# Mutating a minibinder against E. coli diguanylate cyclase

The target is diguanylate cyclase from Escherichia coli: MIKKTTEIDAILLNLNKAIDAHYQWLVSMFHSVVARDASKPEITDNHSYGLCQFGRWIDHLGPLDNDELPYVRLMDSAHQHMHNCGRELMLAIVENHWQDAHFDAFQEGLLSFTSALTDYKIYLLTIRSNMDVLTGLPGRRVLDESFDHQLRNAEPLNLYLMLLDIDRFKLVNDTYGHLIGDVVLRTLATYLASWTRDYETVYRYGGEEFIIIVKAANDEEACRAGVRICQLVDNHAIHTF

The starting design is a 64-residue minibinder: MSIIYVFPFDDDDDDDEEDEPKPVYVLKSGGPYVALTGVTSKEQLRKLLDRIAKLLKELQEEER

In silico complex, binder last:
């Protein structure tokens, strides 16, 4: 399943919040060192990674596709490791038995977490840059780059390509102007995105061409999905005056 | 609603004349045409999209 632009933007916002929260967490650690106070649970609790905003957010992150799962799992494990290293460093400082190895481990944990966040952010930004500006749907490039992965993830089902082309769209633009044509495209895109199921993904492939990738066991099932989409389009006709 | 079975068109730009035909299911119910076919590889994807797009344009013009 390919994420919508709005979903990507929401995740990017939460990644930025996580970075800010961990800068605040680092300042809190520094303050605890100066005050010689190891009492803050967000630093020294055995499960401190579950107490912070990022830990809660990642635990409640919505359904993940196979493309993003490795990124999310790496962020989660690196986050937990960073907190564990931070706790061990703080306790060693307060108990006056710290070693350079404690600082080295924490630094590596922090850098690994930051790298995992950055990698996921770059992945999301790359997908977002390939989204169609008018409709918010993924474009041709997204389909091309994700196709092999979708084919593997469909097994034991087959992939079907459904091409939908707006009849007489050039006439709509010539008669009513490009602003009305854009409304038609956005309206159709919104309908297609709302009518497709978890195993159906919509792309804007050209100016007036939409593609739906359908996962189905056989041609009969795929054709039933096609008939359903056709009927929904007919029932919600886009008016052209 | 009508379903029309259509084999892939010959592509005069293709070097491979031996491509196995794939069924293309064309659906029409008063609005846009919808064409549907199975896809098994990335190389096939681009060829099928080009052929299907040409088919739909021809069917739309034929109704005129």
């Amino acid at each position: 399943m390919i994420k919508k632009t709005t979903e990507i933007d929401a995740i990017l916002l939460n990644l930025n919040k996580a970075i800010d929260a961990h800068y605040q967490w680092l300042v809190s650690m520094f303050h605890s060192v100066v005050a010689r106070d190891a009492s803050k649970p967000e630093i020294t609790d055995n499960h401190s990674y579950g107490l912070c905003q990022f830990g809660r957010w990642i635990d409640h992150l919505g359904p993940l596709d196979n493309d993003e799962l490795p990124y999310v799992r790496l962020m989660d494990s690196a986050h937990q490791h960073m907190h564990n290293c931070g706790r061990e460093l703080m306790l060693a400082i307060v108990e006056n038995h710290w070693q350079d190895a404690h600082f080295d481990a924490f630094q590596e944990g922090l850098l690994s977490f930051t790298s995992a966040l950055t990698d996921y952010k770059i992945y999301l930004l790359t997908i977002r840059s390939n989204m169609d500006v008018l409709t918010g749907l993924p474009g041709r490039r997204v389909l091309d780059e994700s196709f092999d992965h979708q084919l593997r993830n469909a097994e034991p089902l087959n992939l079907y390509l459904m091409l939908l082309d707006i009849d007489r769209f050039k006439l709509v633009n010539d008669t009513y102007g490009h602003l009305i044509g854009d409304v038609v495209l956005r309206t159709l895109a919104t309908y297609l995105a709302s009518w497709t199921r978890d195993y159906e993904t919509v792309y804007r492939y050209g100016g007036e061409e939409f593609i739906i990738i359908v996962k189905a066991a056989n041609d009969e099932e795929a054709c039933r999905a096609g008939v359903r989409i056709c009927q929904l389009v007919d029932n919600h006709a886009i008016h052209t005056f | 609603m009508s379903i029309i079975y259509v084999f892939p068109f010959d592509d005069d730009d293709d070097d491979d004349e031996e491509d196995e035909p794939k069924p293309v299911y064309v659906l029409k119910s008063g609005g846009p045409y919808v064409a549907l076919t199975g896809v098994t590889s990335k190389e096939q994807l681009r060829k099928l999209l080009d052929r299907i797009a040409k088919l739909l344009k021809e069917l739309q013009e034929e109704e005129r």

All structures here are generated by a model, and all effects on binding are predicted from them rather than measured.

## The binder's strands and neighbouring loops

The first variant carries T37→I and ranks lower than the starting design. In the binder's third strand, T37 forms a backbone hydrogen bond with target L161, the kind of link that joins strands into a sheet. Isoleucine keeps the same backbone groups, yet the variant cannot be placed on the target with confidence, so its new contacts are unknown. The added bulk or the missing hydroxyl may be responsible. The starting design remains the current lead.

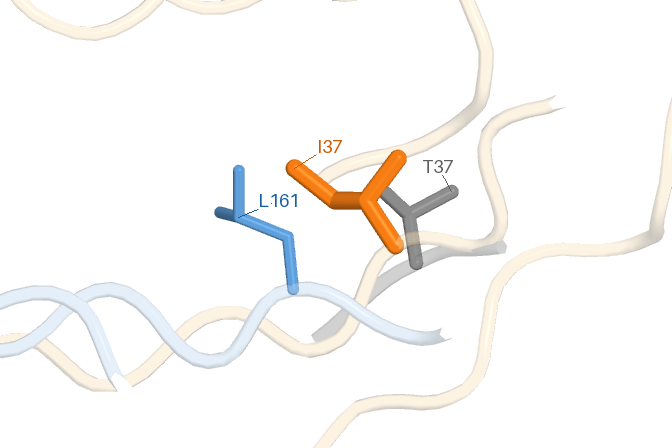
Binder mutation T37→I beside target L161, with the old side chain in gray, the new one in orange and the target in blue. The close-ups each come from a single predicted structure, whose polar contacts are dashed; the description keeps to bonds found in a majority of the models.

With V39→T, predicted binding is reduced. Binder V39, in the loop after the third strand, rests against target F147 and L161 while its backbone bonds to that of target L159. Threonine has nearly the shape of valine but trades a methyl group for a hydroxyl. No reliable arrangement emerges for the variant, though a reasonable inference is that a polar group is costly to bury against these hydrophobic residues.

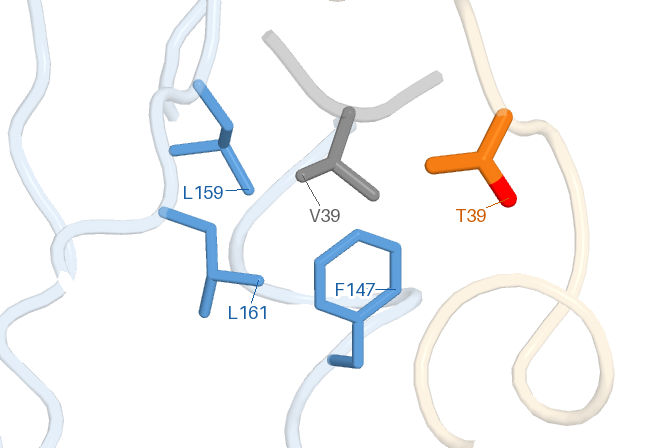
V39→T laid onto the current lead's pose, with target F147, L159 and L161.

The pair Y33→W/T37→I is inferior by the score. Binder Y33, also in the third strand, only grazes target L163, L164 and D165, and tryptophan puts a larger ring there. The variant's position on the target is uncertain. Since T37→I is already unfavorable alone, this result says little about tryptophan, except that it does not rescue its partner.

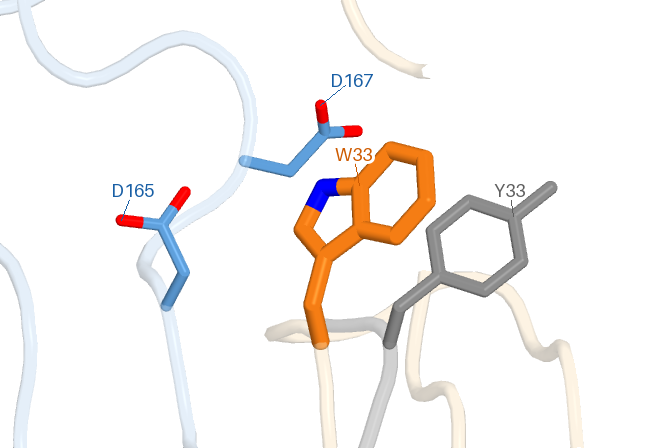
Y33→W with target D165 and D167.

Y25→A ranks lower than the current lead. From the binder's second strand, Y25 hydrogen-bonds to target D219 and lies against both that residue and target C223. Tyrosine suits such a mixed surface because it offers a broad ring with a polar tip. Alanine has neither, which plausibly explains why the model no longer settles on a binding mode.

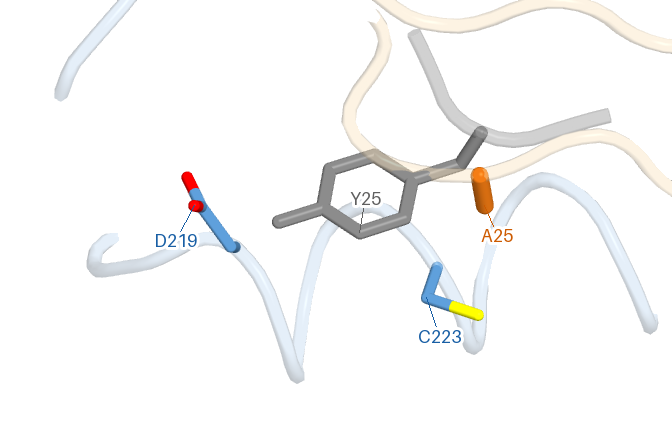
Y25→A with target D219 and C223.

V39→S reduces predicted binding. Serine is smaller and more polar than the valine that covers target F147 and L161, and the resulting complex is too uncertain to interpret. Taken with the threonine variant, which preserves shape and still loses, this suggests that binder position 39 needs hydrophobic character.

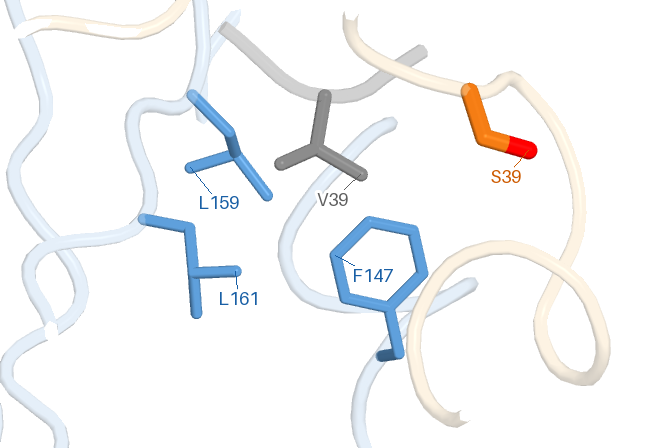
V39→S superimposed on the current lead's pose, near target F147, L159 and L161.

The variant S29→N/T40→V is inferior by the score. Both mutations fall in binder loops: S29 hydrogen-bonds to target D234, while T40 makes only glancing contact with target L151. Asparagine can also donate a hydrogen bond, but its longer reach may not suit the same geometry. Without a dependable structure, or either mutation alone, the loss cannot be assigned.

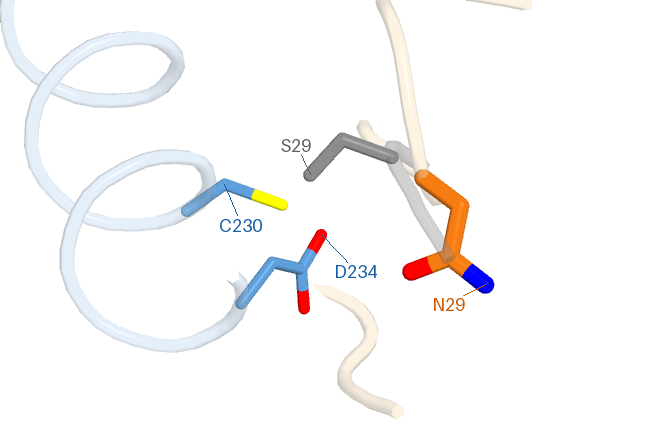
S29→N with target C230 and D234.

## Hydrophobic contacts of the binder's sheet and helix

Combining V34→W/L49→M gives a variant that ranks lower. Binder V34, in the third strand, nestles among target M162, L164 and C230, and L49, in the binder's helix, meets target L161, Y205 and I211. Tryptophan may be too large for the space valine fills, while methionine exchanges a branched side chain for a more flexible one. Either could matter, and the model offers no trustworthy placement to distinguish them.

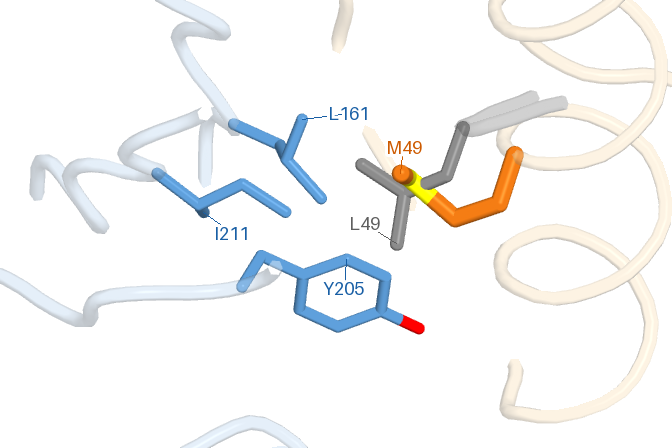
L49→M with target L161, Y205 and I211.

For L36→P/R64→Y, predicted binding is reduced. Binder L36 sits against target Y160, M162 and A222, between two binder residues that pair with the target's backbone. Proline lacks an amide hydrogen and tends to distort strands. At the binder's C-terminus, losing R64 removes a salt bridge to target D167, along with a possible repulsion from target R168. The variant has no well-defined bound position; strand disruption is a plausible cause, but it is not isolated here.

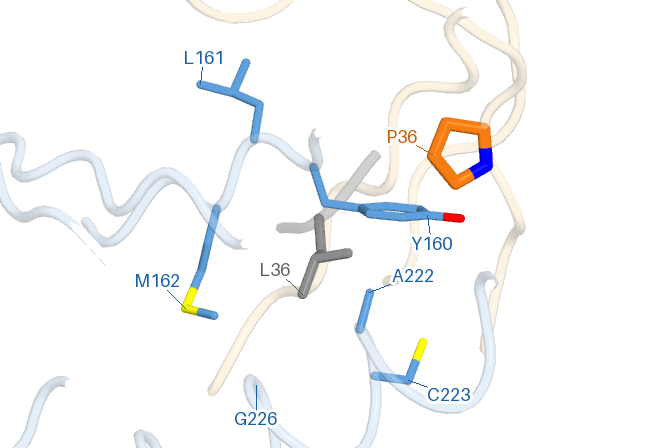
L36→P laid onto the current lead's pose, among target residues including Y160, M162 and A222.

The variant L27→F/L49→A ranks far higher. In the binder's second strand, L27 lies along a target helix at G226, V227 and C230. Phenylalanine keeps these contacts and adds target C223. Because glycine has no side chain, it can leave a shallow hollow on a helix that suits a flat ring.

Meanwhile, binder A49 retains target Y205 but gives up L161 and I211, and binder L45 also loses touch with target L161. The contacts make the ring the more obvious source of the gain, although a smaller residue at 49 could let the helix sit more comfortably. Both mutations carry forward into the current lead.

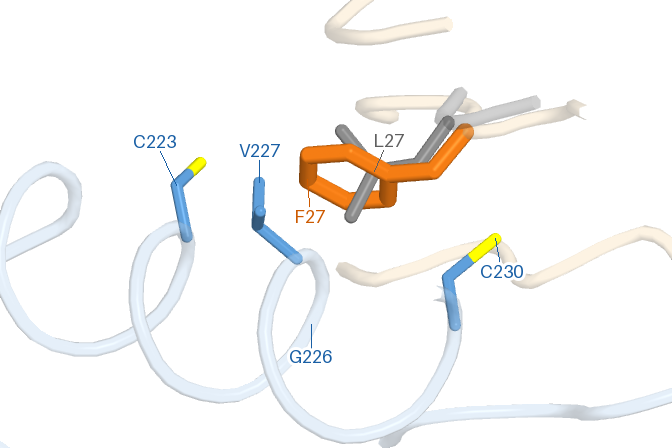
L27→F with target C223, G226, V227 and C230.

## The turn into the third strand and the flanking helix

With G31→L/L48→Y, predicted binding is improved. The backbone of binder G31, in the loop before the third strand, hydrogen-bonds to target D234. L31 instead bonds to the backbone of target D167 and sets its side chain against target I166, which may extend the pairing between the chains. Binder position 48, in the helix, only skims target L161 with either side chain.

Elsewhere, binder K28 and Y33 gain contact with target D167, and binder V39 with target L159. Binder K42 stops leaning on target D144, and binder R46 is no longer near the like-charged target R140. The benefit may therefore be spread across the interface, and neither mutation can claim it alone. This variant becomes the current lead.

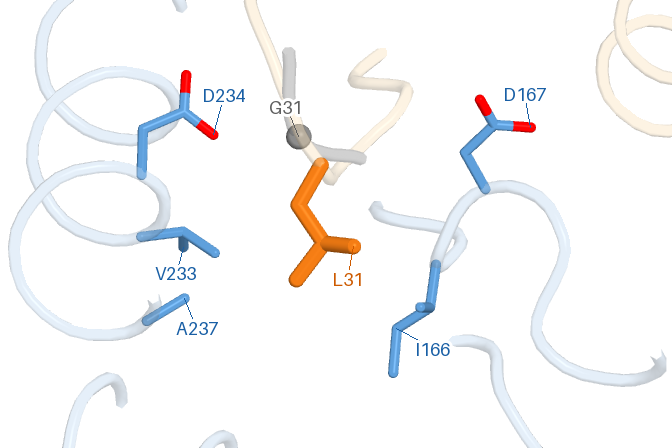
G31→L with target I166, D167, V233, D234 and A237.

P32→Y/A35→Y is far inferior by the score. Binder P32, at the start of the third strand, touches target V233, and tyrosine reaches target I166 and L188 as well. Binder position 35 keeps its backbone bond to target L163, and binder L36 gains target C223. However, binder K28 and L31 lose their packing with target D167 and I166, respectively, and the salt bridge from binder K42 to target D148 disappears. Two large rings may force adjustments that outweigh their local gains.

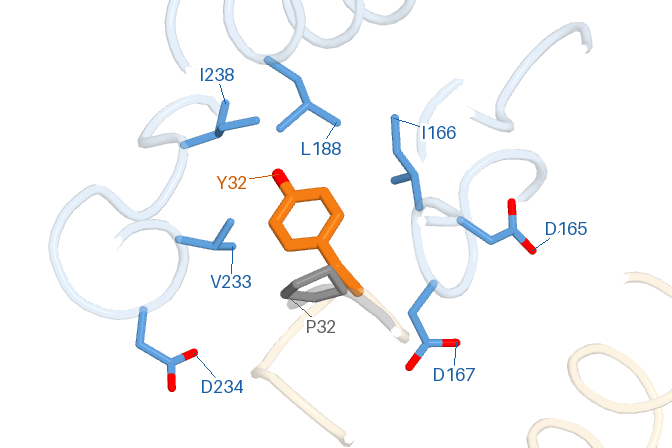
P32→Y among target residues including I166, L188 and V233.

The pair S41→W/Y48→F ranks far lower. In the current lead, binder S41, just before the helix, has only marginal contact with target F147, as does binder Y48 with target L161. These slight contacts do not explain so large a loss, and the variant cannot be positioned reliably. One possibility is that serine caps the start of the helix, a job tryptophan does poorly.

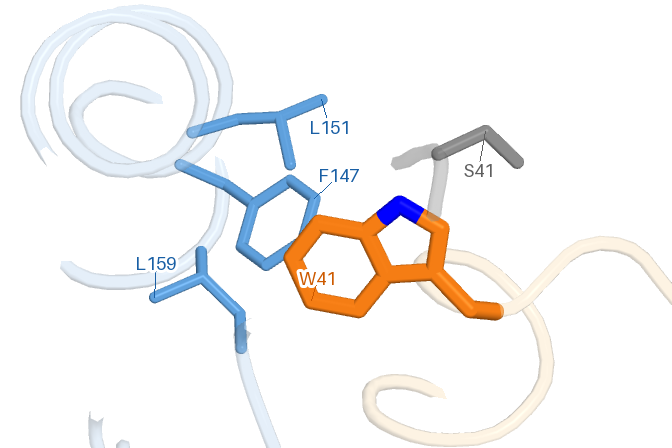
S41→W overlaid on the current lead's pose, with target F147, L151 and L159.

I52→D greatly reduces predicted binding. I52 extends from the binder's helix onto target L163, a simple hydrophobic pairing. The model finds no convincing fit for the aspartate variant. A likely reason is that its charge would have to shed water beside a leucine that offers nothing in return; aspartate also tends to destabilize the middle of a helix.

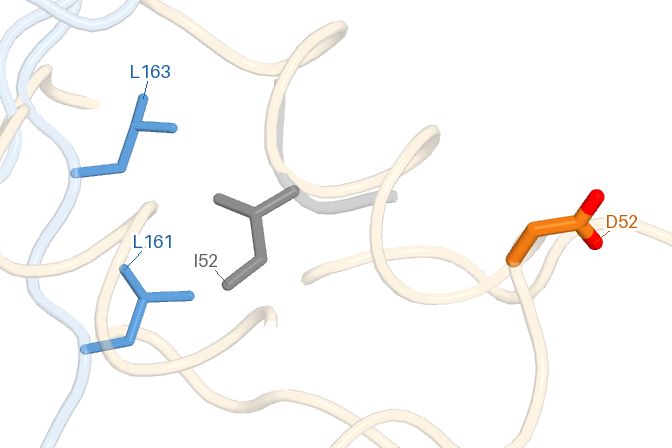
I52→D laid onto the current lead's pose, with target L161 and L163.

P32→V is superior by the score. Valine keeps proline's contact with target V233 and adds target I166. Binder L31 gives up its own contact with I166, and binder S29 loses its hydrogen bond to target D234, so neither interaction appears essential. Valine is compact, hydrophobic and comfortable in strands, which may explain the gain. Tyrosine also reaches target I166 from this position, so that earlier loss may reflect its bulk or the accompanying A35→Y. The valine variant becomes the current lead.

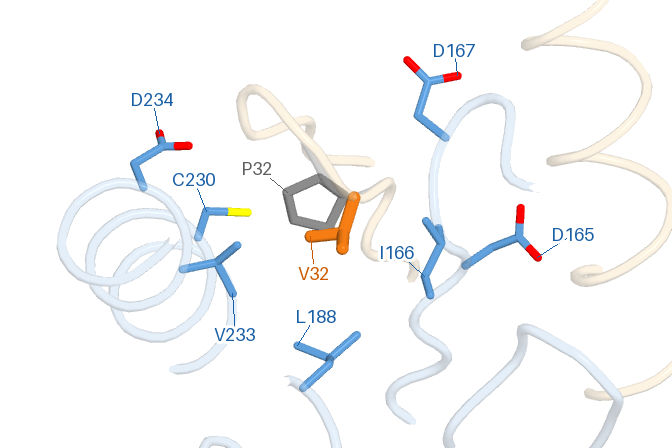
P32→V among target residues including I166, V233 and D234.

## The helix tip and the paired strand

With Y48→L/E63→R, predicted binding is essentially unchanged. Near the end of the binder's helix, E63 sits close to the similarly negative target D167. Arginine turns that into a salt bridge but lies near the positive target R168, apparently trading one repulsion for another. Binder R46 also loses its salt bridge to target D144, and binder Q60 its contact with target D167. Binder position 48 stays at the fringe of target L161. Gains and losses may cancel, and neither mutation is kept.

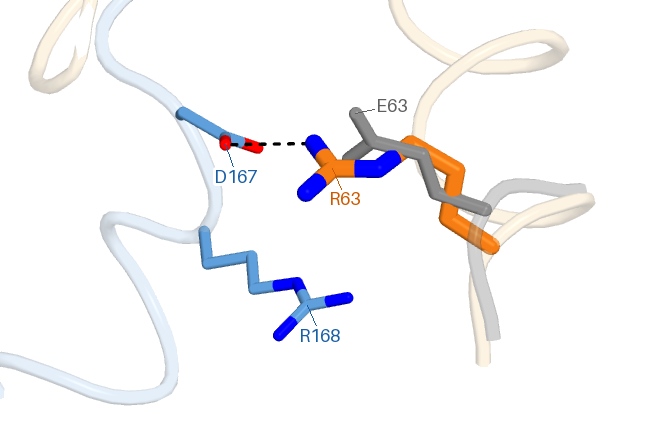
E63→R with target D167 and R168.

Y33→F/L36→F ranks lower than the current lead. Binder F33 preserves tyrosine's backbone bond to target D165 and its contact with target D167. Binder F36 keeps target Y160, M162 and A222 and adds C223. The contacts alone do not explain the decline, though the ring at 36 might be crowded or the hydroxyl at 33 might matter. Both mutations are discarded.

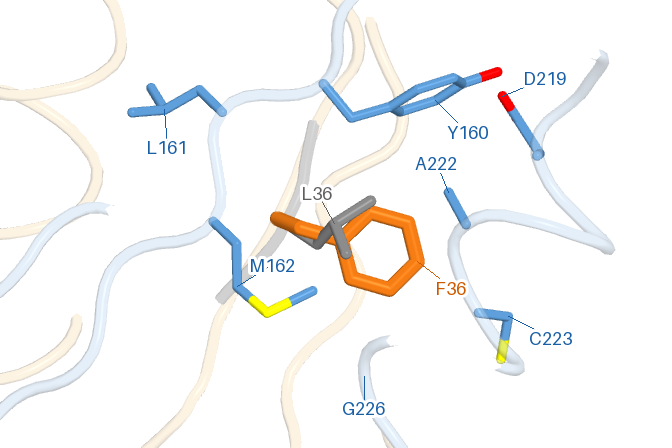
L36→F among target residues including Y160, M162, A222 and C223.

## The whole interface

The best design carries L27→F/G31→L/P32→V/L48→Y/L49→A, ranks far higher than the start and has a confidently predicted interface.

Its sequence is: MSIIYVFPFDDDDDDDEEDEPKPVYVFKSGLVYVALTGVTSKEQLRKYADRIAKLLKELQEEER

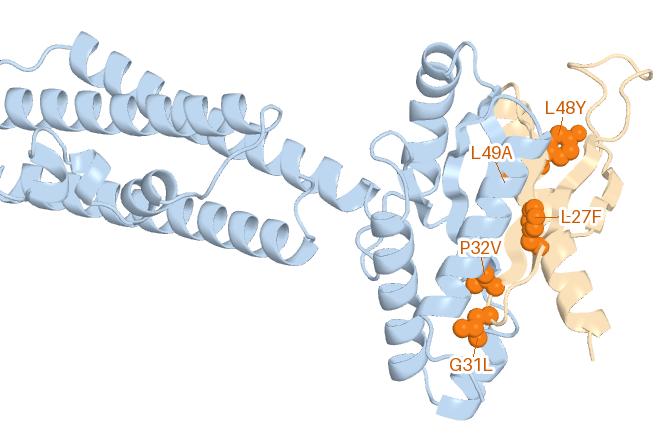
The final complex, with the target in pale blue, the binder in pale orange and side chains that differ from the start as orange spheres.

The predictions favor a binder that extends the target's sheet. The backbones of binder residues 31, 33, 35, 37 and 39 pair with target D167, D165, L163, L161 and L159, respectively. Along this stretch, valine is preferred to proline at 32, threonine to isoleucine at 37, and valine to small polar residues at 39.

Side chains on both faces support this pairing. Toward the target helix, the best design places aromatic rings at binder positions 25 and 27, with aliphatic residues at 31, 32, 34 and 36. The binder's own helix supplies hydrophobic L45 and I52 and a small alanine at 49. Around the edges, binder K28, R46 and K57 form salt bridges with acidic target residues.

The predictions argue against polarity at binder position 39, a negative charge at 52 and trimming Y25 to alanine. More tentatively, because these mutations come in pairs, they disfavor proline at 36 and large rings at 32, 34, 35, 36 and 41. An added contact or salt bridge does not by itself improve predicted binding, so each is best judged alongside what changes elsewhere in the interface.